# An antibody Fv against the molybdopterin synthase sulfur carrier subunit

The surface covered by this antibody Fv was a patch of loops bordered by stretches of strand and helix, where acidic and basic side chains lay among a few hydrophobic ones. It belonged to the molybdopterin synthase sulfur carrier subunit from Candidatus Marsarchaeota group 2. All structures were generated by a model, and all effects on binding were predicted from them rather than measured.

Target sequence: MTRQVFVLRVKTKTLGWLRQNGANQEVVELDDRATLIKALRTVFNQSVLERIVRNGRISNQVIVLVNGVDANLIGGLDAELKDGDELTLIPVVHGG

Starting design: VH: EVQLVESGGGLVKPGGSLRLSCAASGFMFDDSRSHWVRQTPEKRLEWVATISEFGGKTYFPDSVKGRFTISRDNAKNSLYLQMNSLRAEDTAVYYCARDLYILINPGSEQEEVWGQGTTVTVSS VL: DIVMTQTPLSLSVTPGQPASISCKSSQRLVRVGGGTYLNWYLQKPGQSPQLLIYYASNRASGVPDRFSGSGSGTDFTLKISRVEAEDVGVYYCMQSYSPTRTFGGGTKVEIK

Folding the sequences together gives this model.
């Protein structure tokens, strides 16, 4: 039996150490009520994900934008996504 | 074995308060949106609250908005419903439920799961 | 709120015969690029409700293929091709199109 489900298509743009396989843009397919955490778990392997998500929050080492807006302003990891949304993930460099 | 167990129901007078708890086990609690749903004595089902995976978004119908709050403690795998200013029409069996989640990763689908329910009776 | 209207209120069915339950919503439950946000539930005697059908037509895990859902827009149907004794209970439709989810009034199914 083949399930028929509807998906959101979300474009991801990654910079720096967040890039995987040399690509800085991907389109990912998600459940049609997906939140930011679901998108991040889909895009990133566990080792990268652990650097993005810490203690139930977006790490202060990464800026995550949803259509150019800081995700922390719209619910953080709980931010609800829509079809066609663009995610941009930017590493933050601290002096040191 | 995915399991949800509600507790905290009981008899309370109109205008009173009650806090329900839901203990989750057998799954990653912070991977799922959670709900409270009640069933009235007339057997009608009414959704009463939703909370996002990390508690950043909550939703309520007008019938309980301002009187009920929902919260979760992911470290304790627990979901809560605080009910204030209770009315006779709030009398029901209250269920907690894990949302259905499909399509995230191969083999990571979550079935919708409901608890056994806890009974709240609001009467003089 | 989206009003969900179920008919009939009850059915009495001879084992092995088909059954059909209707659910109408006060507005469309479809988004462009998204699903049809209509679920069906069964509450067997003495049990919690359990999901049967999601997104109007997909069977939940472990649900026999004699259950099927159809419809789009505002008119939805649950069919049981051959009713068995274990299918007794109350069936509910529910919309999740809106953050304010709503249920139909229920349809009680009994065996003659």
């Amino acid at each position: 039996m083949t399930r028929q489900v509807f998906v959101l298509r979300v474009k991801t743009k990654t910079l720096g150490w967040l890039r995987q396989n040399g690509a800085n843009q991907e389109v990912v397919e998600l459940d049609d009520r997906a939140t930011l955490i679901k998108a991040l778990r889909t895009v990133f392997n566990q080792s990268v994900l652990e650097r993005i998500v810490r203690n139930g929050r977006i790490s202060n080492q990464v800026i995550v934008l949803v259509n150019g807006v800081d995700a922390n302003l719209i619910g953080g990891l709980d931010a609800e996504l829509k079809d066609g949304d663009e995610l941009t993930l930017i590493p933050v460099v601290h002096g040191g | 074995e995915v399991q949800l167990v509600e507790s905290g129901g009981g008899l309370v007078k109109p205008g009173g308060s009650l806090r329900l708890s839901c203990a989750a086990s057998g799954f990653m609690f912070d991977d799922s949106r959670s709900h409270w749903v009640r069933q009235t004595p007339e057997k009608r089902l009414e959704w009463v609250a939703t909370i996002s995976e990390f508690g950043g978004k909550t939703y309520f119908p007008d019938s309980v908005k301002g009187r009920f709050t929902i919260s979760r403690d992911n470290a304790k795998n627990s979901l809560y419903l605080q009910m204030n200013s209770l009315r006779a029409e709030d009398t029901a069996v209250y269920y907690c439920a894990r949302d259905l989640y499909i399509l995230i990763n191969p083999g990571s689908e979550q079935e919708e799961v409901w608890g056994q329910g806890t009974t709240v009776t609001v009467s003089s | 709120d989206i009003v969900m209207t179920q008919t009939p209120l009850s059915l009495s069915v001879t084992p092995g015969q088909p059954a059909s339950i209707s659910c109408k919503s006060s507005q469309r439950l479809v988004r462009v690029g998204g699903g049809t946000y209509l679920n069906w539930y069964l509450q067997k005697p003495g049990q919690s409700p359990q999901l049967l059908i999601y997104y109007a037509s997909n069977r939940a895990s472990g649900v026999p293929d004699r259950f099927s859902g159809s419809g789009s827009g505002t008119d939805f149907t649950l069919k049981i091709s051959r009713v068995e004794a274990e299918d007794v209970g109350v069936y509910y439709c529910m919309q999740s199109y809106s953050p304010t989810r709503t249920f139909g009034g229920g349809t009680k199914v009994e065996i003659k």

Binder residues carry the prefix H: for the heavy chain or L: for the light chain, and target residues have none. Numbering is sequential along each chain and follows no antibody scheme. Each round was made from, and compared with, the parent sequence, meaning the best design up to that point.

## The light-chain loops and CDR-H2

Round 1 introduced L:G33N in CDR-L1, and predicted binding was essentially unchanged. The glycine had only grazed target F6 and V7, whereas the asparagine rested against F6. Elsewhere, H:I102 lost its packing against target R3, which may have offset any gain. The mutation was not kept.

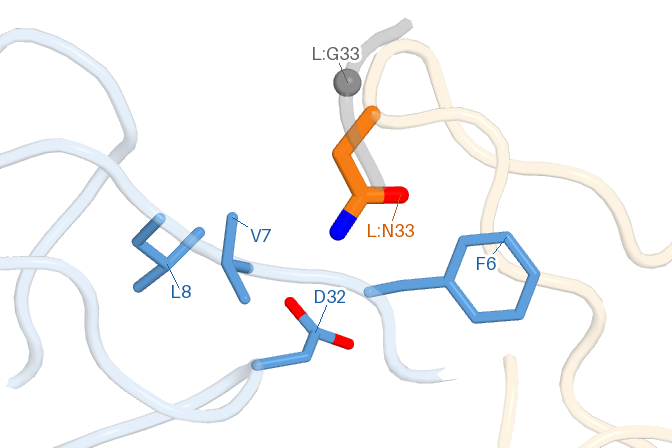
L:G33N with target F6, V7, L8 and D32, showing the old side chain in gray, the new one in orange and the target residues in blue. In every panel, a dashed line is a polar contact in that particular model; the text goes by what most predictions agree on, which may be fewer bonds.

In round 2, H:F54P in CDR-H2 was predicted to destabilize the complex. The phenylalanine had lain against target I37, G56, L77 and D78 while its backbone hydrogen-bonded to D78. The mutant could not be placed reliably and was dropped. Proline has neither an aromatic ring nor a backbone NH, so it plausibly gave up both kinds of contact.

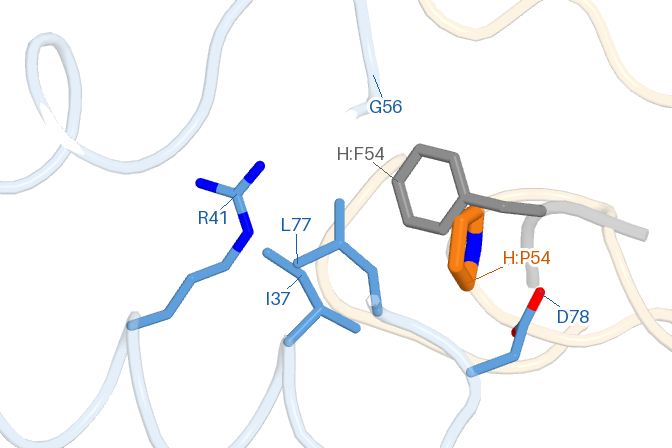
H:F54P with target I37, R41, G56, L77 and D78.

Round 3 combined L:Y97V and L:P99R in CDR-L3, and predicted binding improved. The tyrosine's backbone had hydrogen-bonded to target R33, while the valine made no consistent contact. The arginine just reached target E80, where the proline had made no lasting contact. Attraction to E80 may have helped, but neither mutation was tried alone. Both entered the parent sequence.

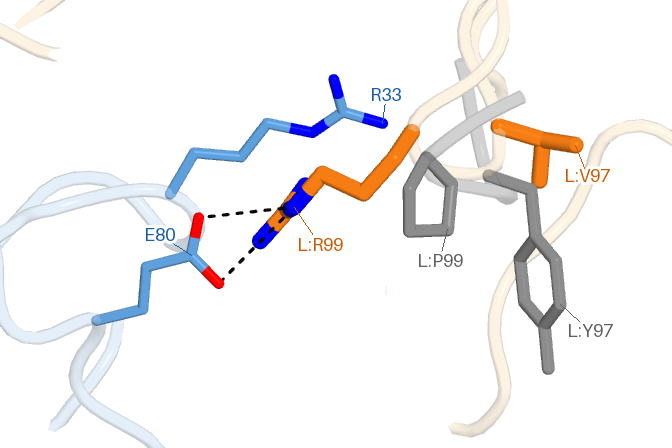
L:Y97V and L:P99R with target R33 and E80.

## The heavy chain at the target helix, and the tip of CDR-L1

The round 4 pair, H:D30R in CDR-H1 and H:Y101R in CDR-H3, was expected to hurt binding severely. H:D30 had formed a salt bridge with target R41, and H:Y101 had covered target D31, A34 and K38. No dependable structure emerged, and the pair was discarded. Arginines facing the basic K38 and R41 were probably repelled, though their separate effects were unknown.

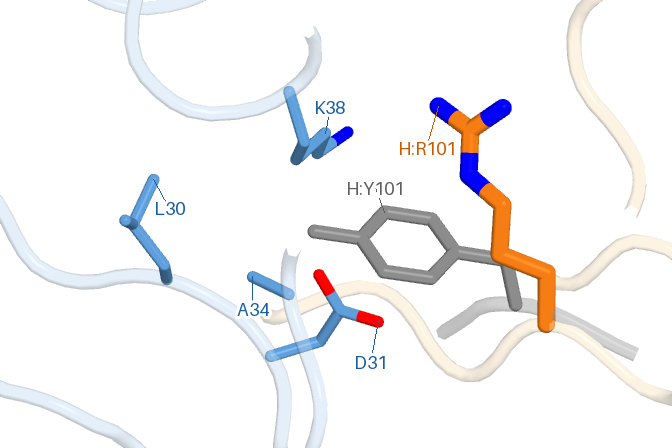
H:Y101R with target L30, D31, A34 and K38.

Round 5 tried H:F54Y with the CDR-L1 mutation L:G35I, and predicted binding was reduced. In the parent sequence, the phenylalanine sat against the largely nonpolar patch around target I37 and L77, and the glycine brushed target F6 and D32. Both mutations added bulk, but the mutant's position was too uncertain to reveal a clash. Neither was retained.

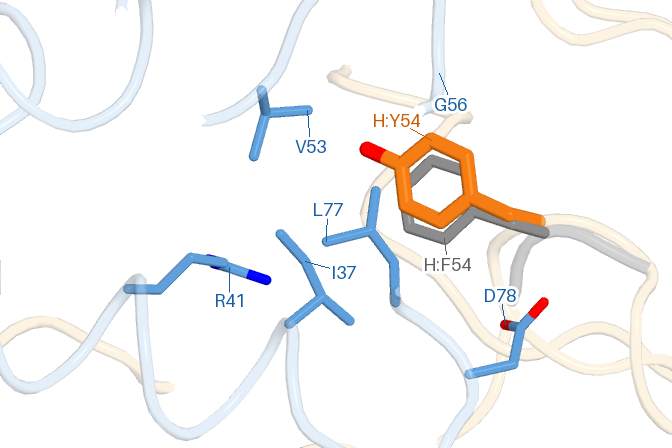
H:F54Y with target I37, V53, G56, L77 and D78.

On its own, in round 6, L:G35I was also predicted to destabilize the complex and was rejected. Again there was no reliable placement. A branched side chain may have fitted poorly beside target F6 and D32, or the loop may have needed glycine's flexibility. Because this mutation was enough to cause a loss, round 5 left the effect of H:F54Y unresolved.

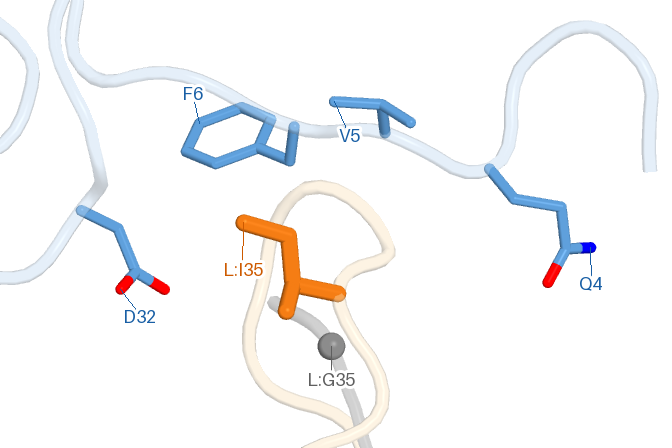
L:G35I with target Q4, V5, F6 and D32.

Round 7 returned to L:G33N, now alongside the CDR-L3 mutations, and predicted binding improved. Here the glycine had no stable contact, and the asparagine hydrogen-bonded to target D32. L:R31 also gained a salt bridge to D32, and H:Y101 a hydrogen bond to the backbone of target D31. The contrast with round 1 suggested that the amide helped when its surroundings let it engage D32. It joined the parent sequence.

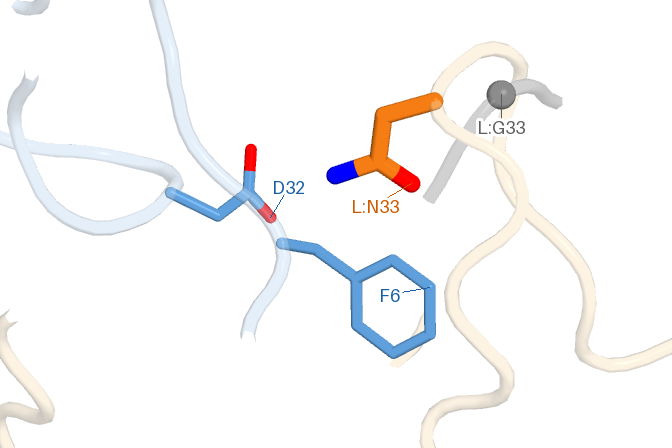
L:G33N with target F6 and D32.

## Around target R33 and T35

In round 8, H:E53L in CDR-H2 and L:S98T in CDR-L3 sharply reduced predicted binding. The glutamate had hydrogen-bonded to target T35, packed against T35 and I37, and bonded through its backbone to D78, despite the nearby like charge. The serine had only skimmed target R33. Leucine's side chain cannot hydrogen-bond, which offered a possible cause, but the mutant had no trustworthy structure. Both mutations were dropped.

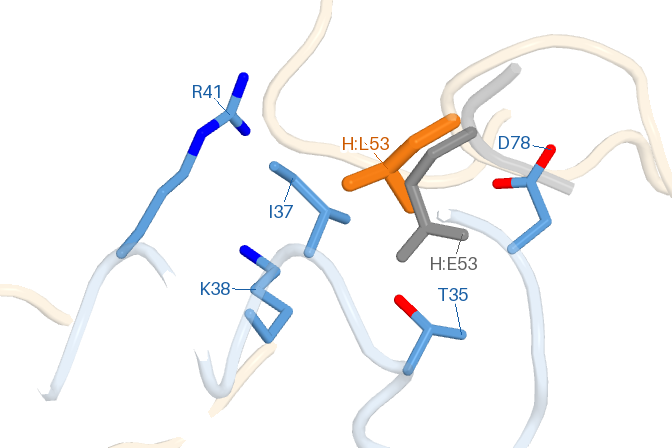
H:E53L with target T35, I37, K38, R41 and D78.

L:S96D, in CDR-L3, left predicted binding about the same in round 9. The aspartate preserved the backbone hydrogen bond to target R33 and added a salt bridge to it, while L:N58 gained packing against target Q4. The cost of removing water from the charges may have cancelled their attraction. The parent sequence stayed as it was.

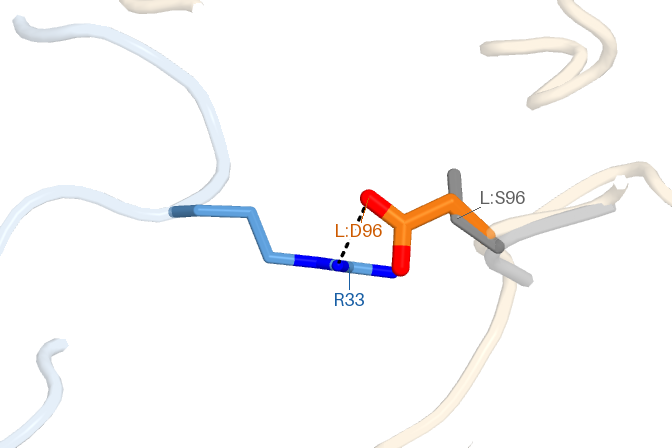
L:S96D with target R33.

Round 10 paired H:E53L with L:N33Y and was predicted to destabilize the complex greatly. It replaced the side chains that had hydrogen-bonded to target T35 and D32, respectively, and the rejected mutant could not be positioned with confidence. Its overlap with round 8 cast suspicion on H:E53L, although that mutation never appeared alone.

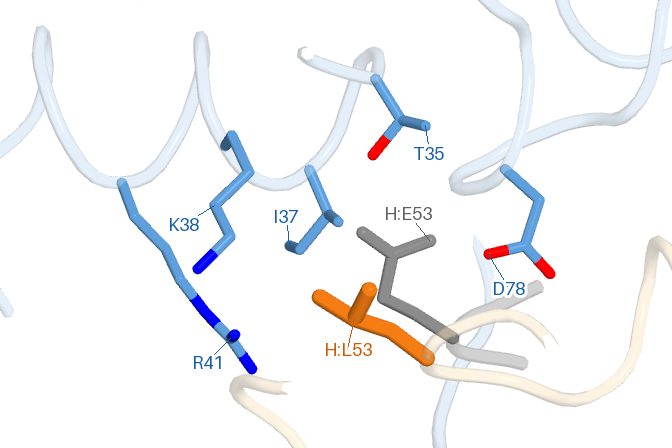
H:E53L beside target T35, I37 and D78.

## CDR-H3, CDR-H1 and the light chain along the target's N-terminal half

Round 11 combined H:I104N in CDR-H3 with L:S96D, and the pair was expected to help. The isoleucine had packed against target V7 and E29, whereas the asparagine lay against V5. L:D96 again formed its salt bridge with target R33. H:L103 gained packing against target L30 and D31, and H:K57 against D78.

Since L:S96D alone had been neutral in the same parent sequence, adding H:I104N made the difference, perhaps by letting CDR-H3 settle differently. Whether it needed the aspartate was untested. Both were carried forward.

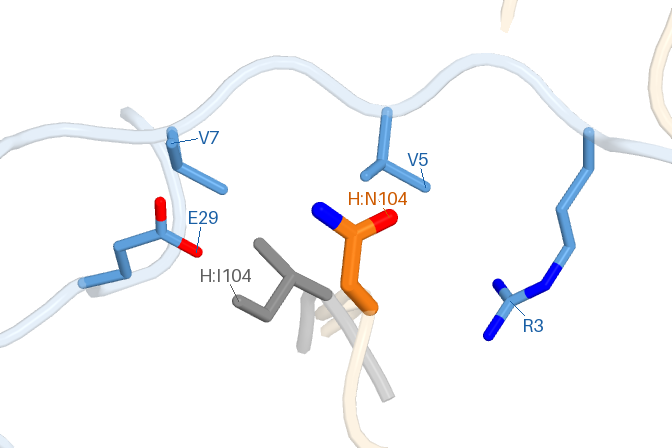
H:I104N with target R3, V5, V7 and E29.

With H:D30F and the CDR-L2 mutation L:Y55F, in round 12, predicted binding fell steeply. H:F30 still touched target R41 but lacked the aspartate's salt bridge and backbone hydrogen bond. Packing of H:M28 against R41 and of H:D31 against target K38 also disappeared. L:F55 retained the tyrosine's contacts with target V5 and F6, so the heavy-chain mutation seemed the likelier cause. Neither was kept.

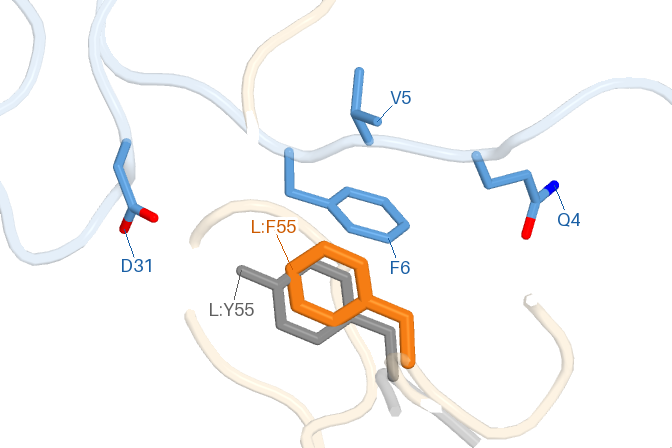
L:Y55F with target Q4, V5, F6 and D31.

Round 13 placed H:I102P in CDR-H3, with no appreciable change in predicted binding. The isoleucine had packed against target V5 and made a backbone hydrogen bond to target D31. Proline only grazed D31, and L:Y55 lost its packing against V5. The contacts did not explain why these losses were tolerated. The parent sequence kept its isoleucine.

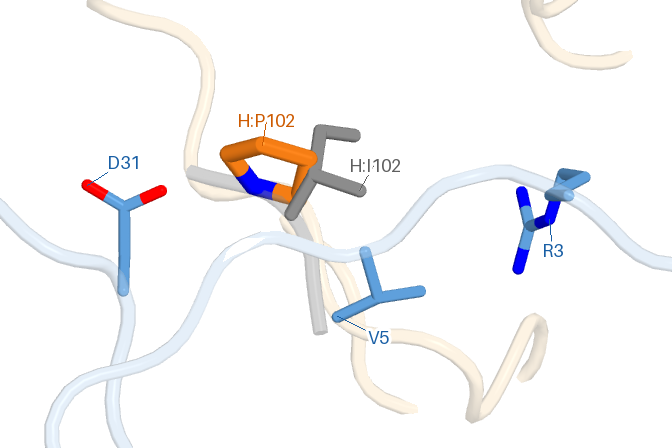
H:I102P with target R3, V5 and D31.

H:D30E, in round 14, was expected to hurt binding greatly and was not adopted. Glutamate maintained the salt bridge to target R41 but lost the backbone hydrogen bond. H:M28 no longer packed against R41, and H:D31 lost both its packing and its salt bridge with target K38. Charge alone was apparently insufficient, as one extra methylene seemed to shift CDR-H1 out of its fit against the helix.

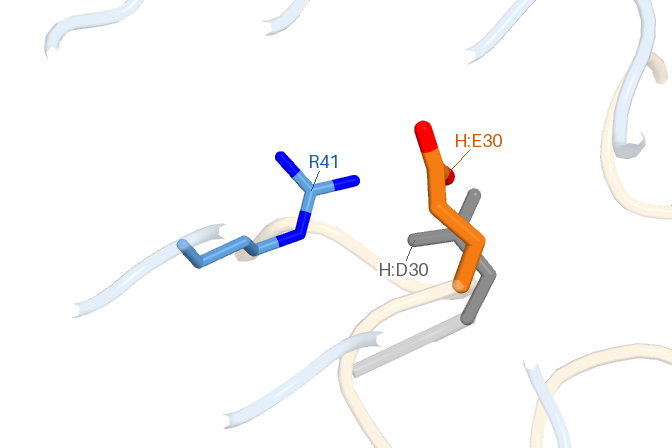
H:D30E with target R41.

## Both chains around target D31, D32 and R33

Round 15 introduced L:Y37N in CDR-L1 together with L:D96T, and predicted binding was much reduced. The asparagine still hydrogen-bonded to target D32 but lacked the ring's packing, and the threonine lost both bonds to target R33. New packing by H:F54 and L:R31 came with lost CDR-H1 contacts at target K38 and R41, suggesting that the whole Fv had shifted. The pair was discarded without either mutation being isolated.

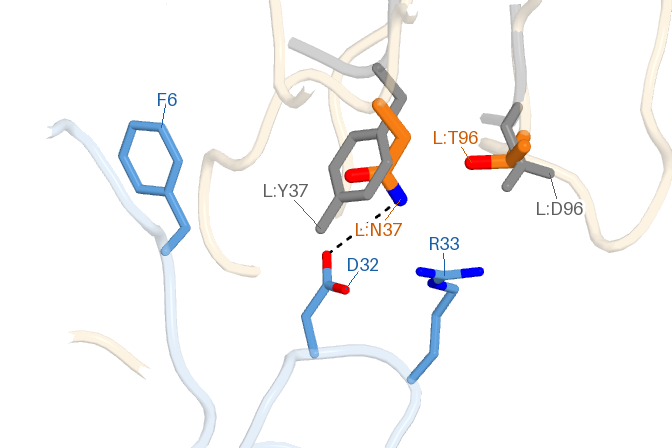
L:Y37N and L:D96T with target F6, D32 and R33.

In round 16, L:N33L and L:G35I were predicted to destabilize the complex strongly. Leucine exchanged the hydrogen bond to target D32 for packing against L8 and D32, and isoleucine pressed against F6 and D32, where glycine had merely brushed F6. H:F54 gained packing against target D78, but H:M28, H:D31 and H:E53 lost theirs against R41, K38 and T35. Nonpolar bulk around the charged D32 probably suited it poorly and displaced the heavy chain. The parent sequence was retained.

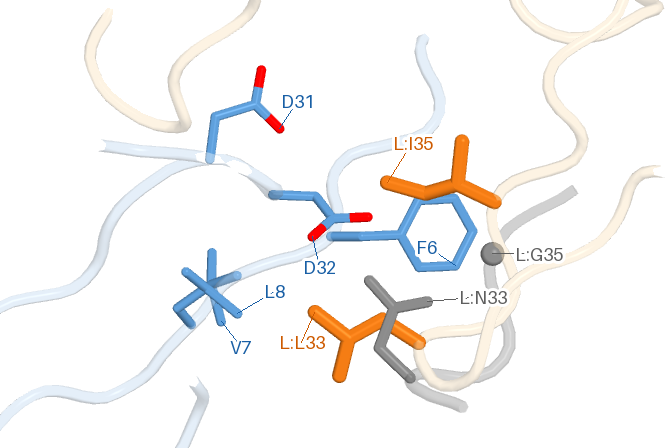
L:N33L and L:G35I with target F6, V7, L8, D31 and D32.

Round 17 tried H:Y101T, which was predicted to stabilize the complex and was kept. The tyrosine had packed against target D31, A34 and K38 and hydrogen-bonded to the D31 backbone, whereas threonine touched D31 and K38 only lightly. H:L103 gained packing against target V7 and E29 and switched its backbone hydrogen bond from R3 to D31, while H:K57 and H:I102 lost packing against D78 and V5. The smaller side chain may have let CDR-H3 lie closer along the target strand.

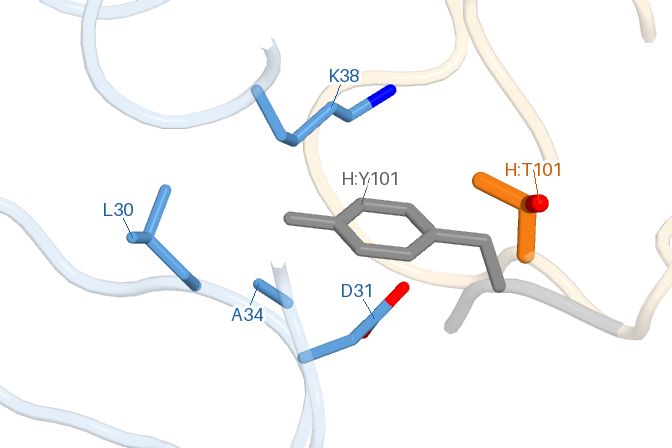
H:Y101T with target L30, D31, A34 and K38.

## The whole interface

The best design came from round 17 and carried H:Y101T, H:I104N, L:G33N, L:S96D, L:Y97V and L:P99R. Its predicted binding was greatly improved over the start, and its interface was modelled with confidence.

Final design: VH: EVQLVESGGGLVKPGGSLRLSCAASGFMFDDSRSHWVRQTPEKRLEWVATISEFGGKTYFPDSVKGRFTISRDNAKNSLYLQMNSLRAEDTAVYYCARDLTILNNPGSEQEEVWGQGTTVTVSS VL: DIVMTQTPLSLSVTPGQPASISCKSSQRLVRVNGGTYLNWYLQKPGQSPQLLIYYASNRASGVPDRFSGSGSGTDFTLKISRVEAEDVGVYYCMQDVSRTRTFGGGTKVEIK

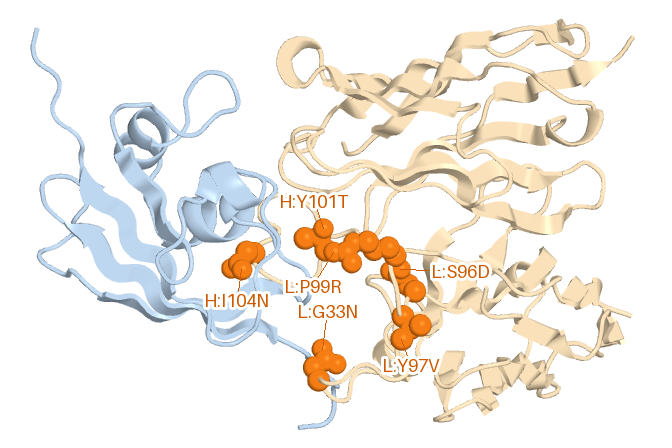
The final complex, with the target in pale blue, the binder in pale orange and the side chains that differ from the start as orange spheres.

At the target's basic helix, the predictions favored short acidic side chains, with H:D30 and H:D31 pairing with R41 and K38. In CDR-H2 they favored keeping the aromatic H:F54 against target I37 and L77, a backbone able to hydrogen-bond to D78, and probably the polar H:E53 beside T35. In CDR-H3, the small polar H:T101 and H:N104 were preferred, with the hydrophobic H:L103 lying across target V7 and E29 to D31.

On the light chain, the favored design met target D32 with hydrogen bonds from L:N33 and L:Y37 and a salt bridge from L:R31. It also paired L:D96 with target R33 and L:R99 with target E80, although neither salt bridge was shown to help alone.

The predictions argued against proline at H:54, a longer acid or probably any loss of negative charge at H:30, and hydrophobic bulk at L:35. Leucine at H:53, arginine at H:101 and large nonpolar residues at L:33 were suspect, but appeared only in pairs. Wherever a large predicted loss came with a usable structure, CDR-H1 had lost contacts with target K38 and R41, so the predictions favored preserving that fit over adding packing elsewhere.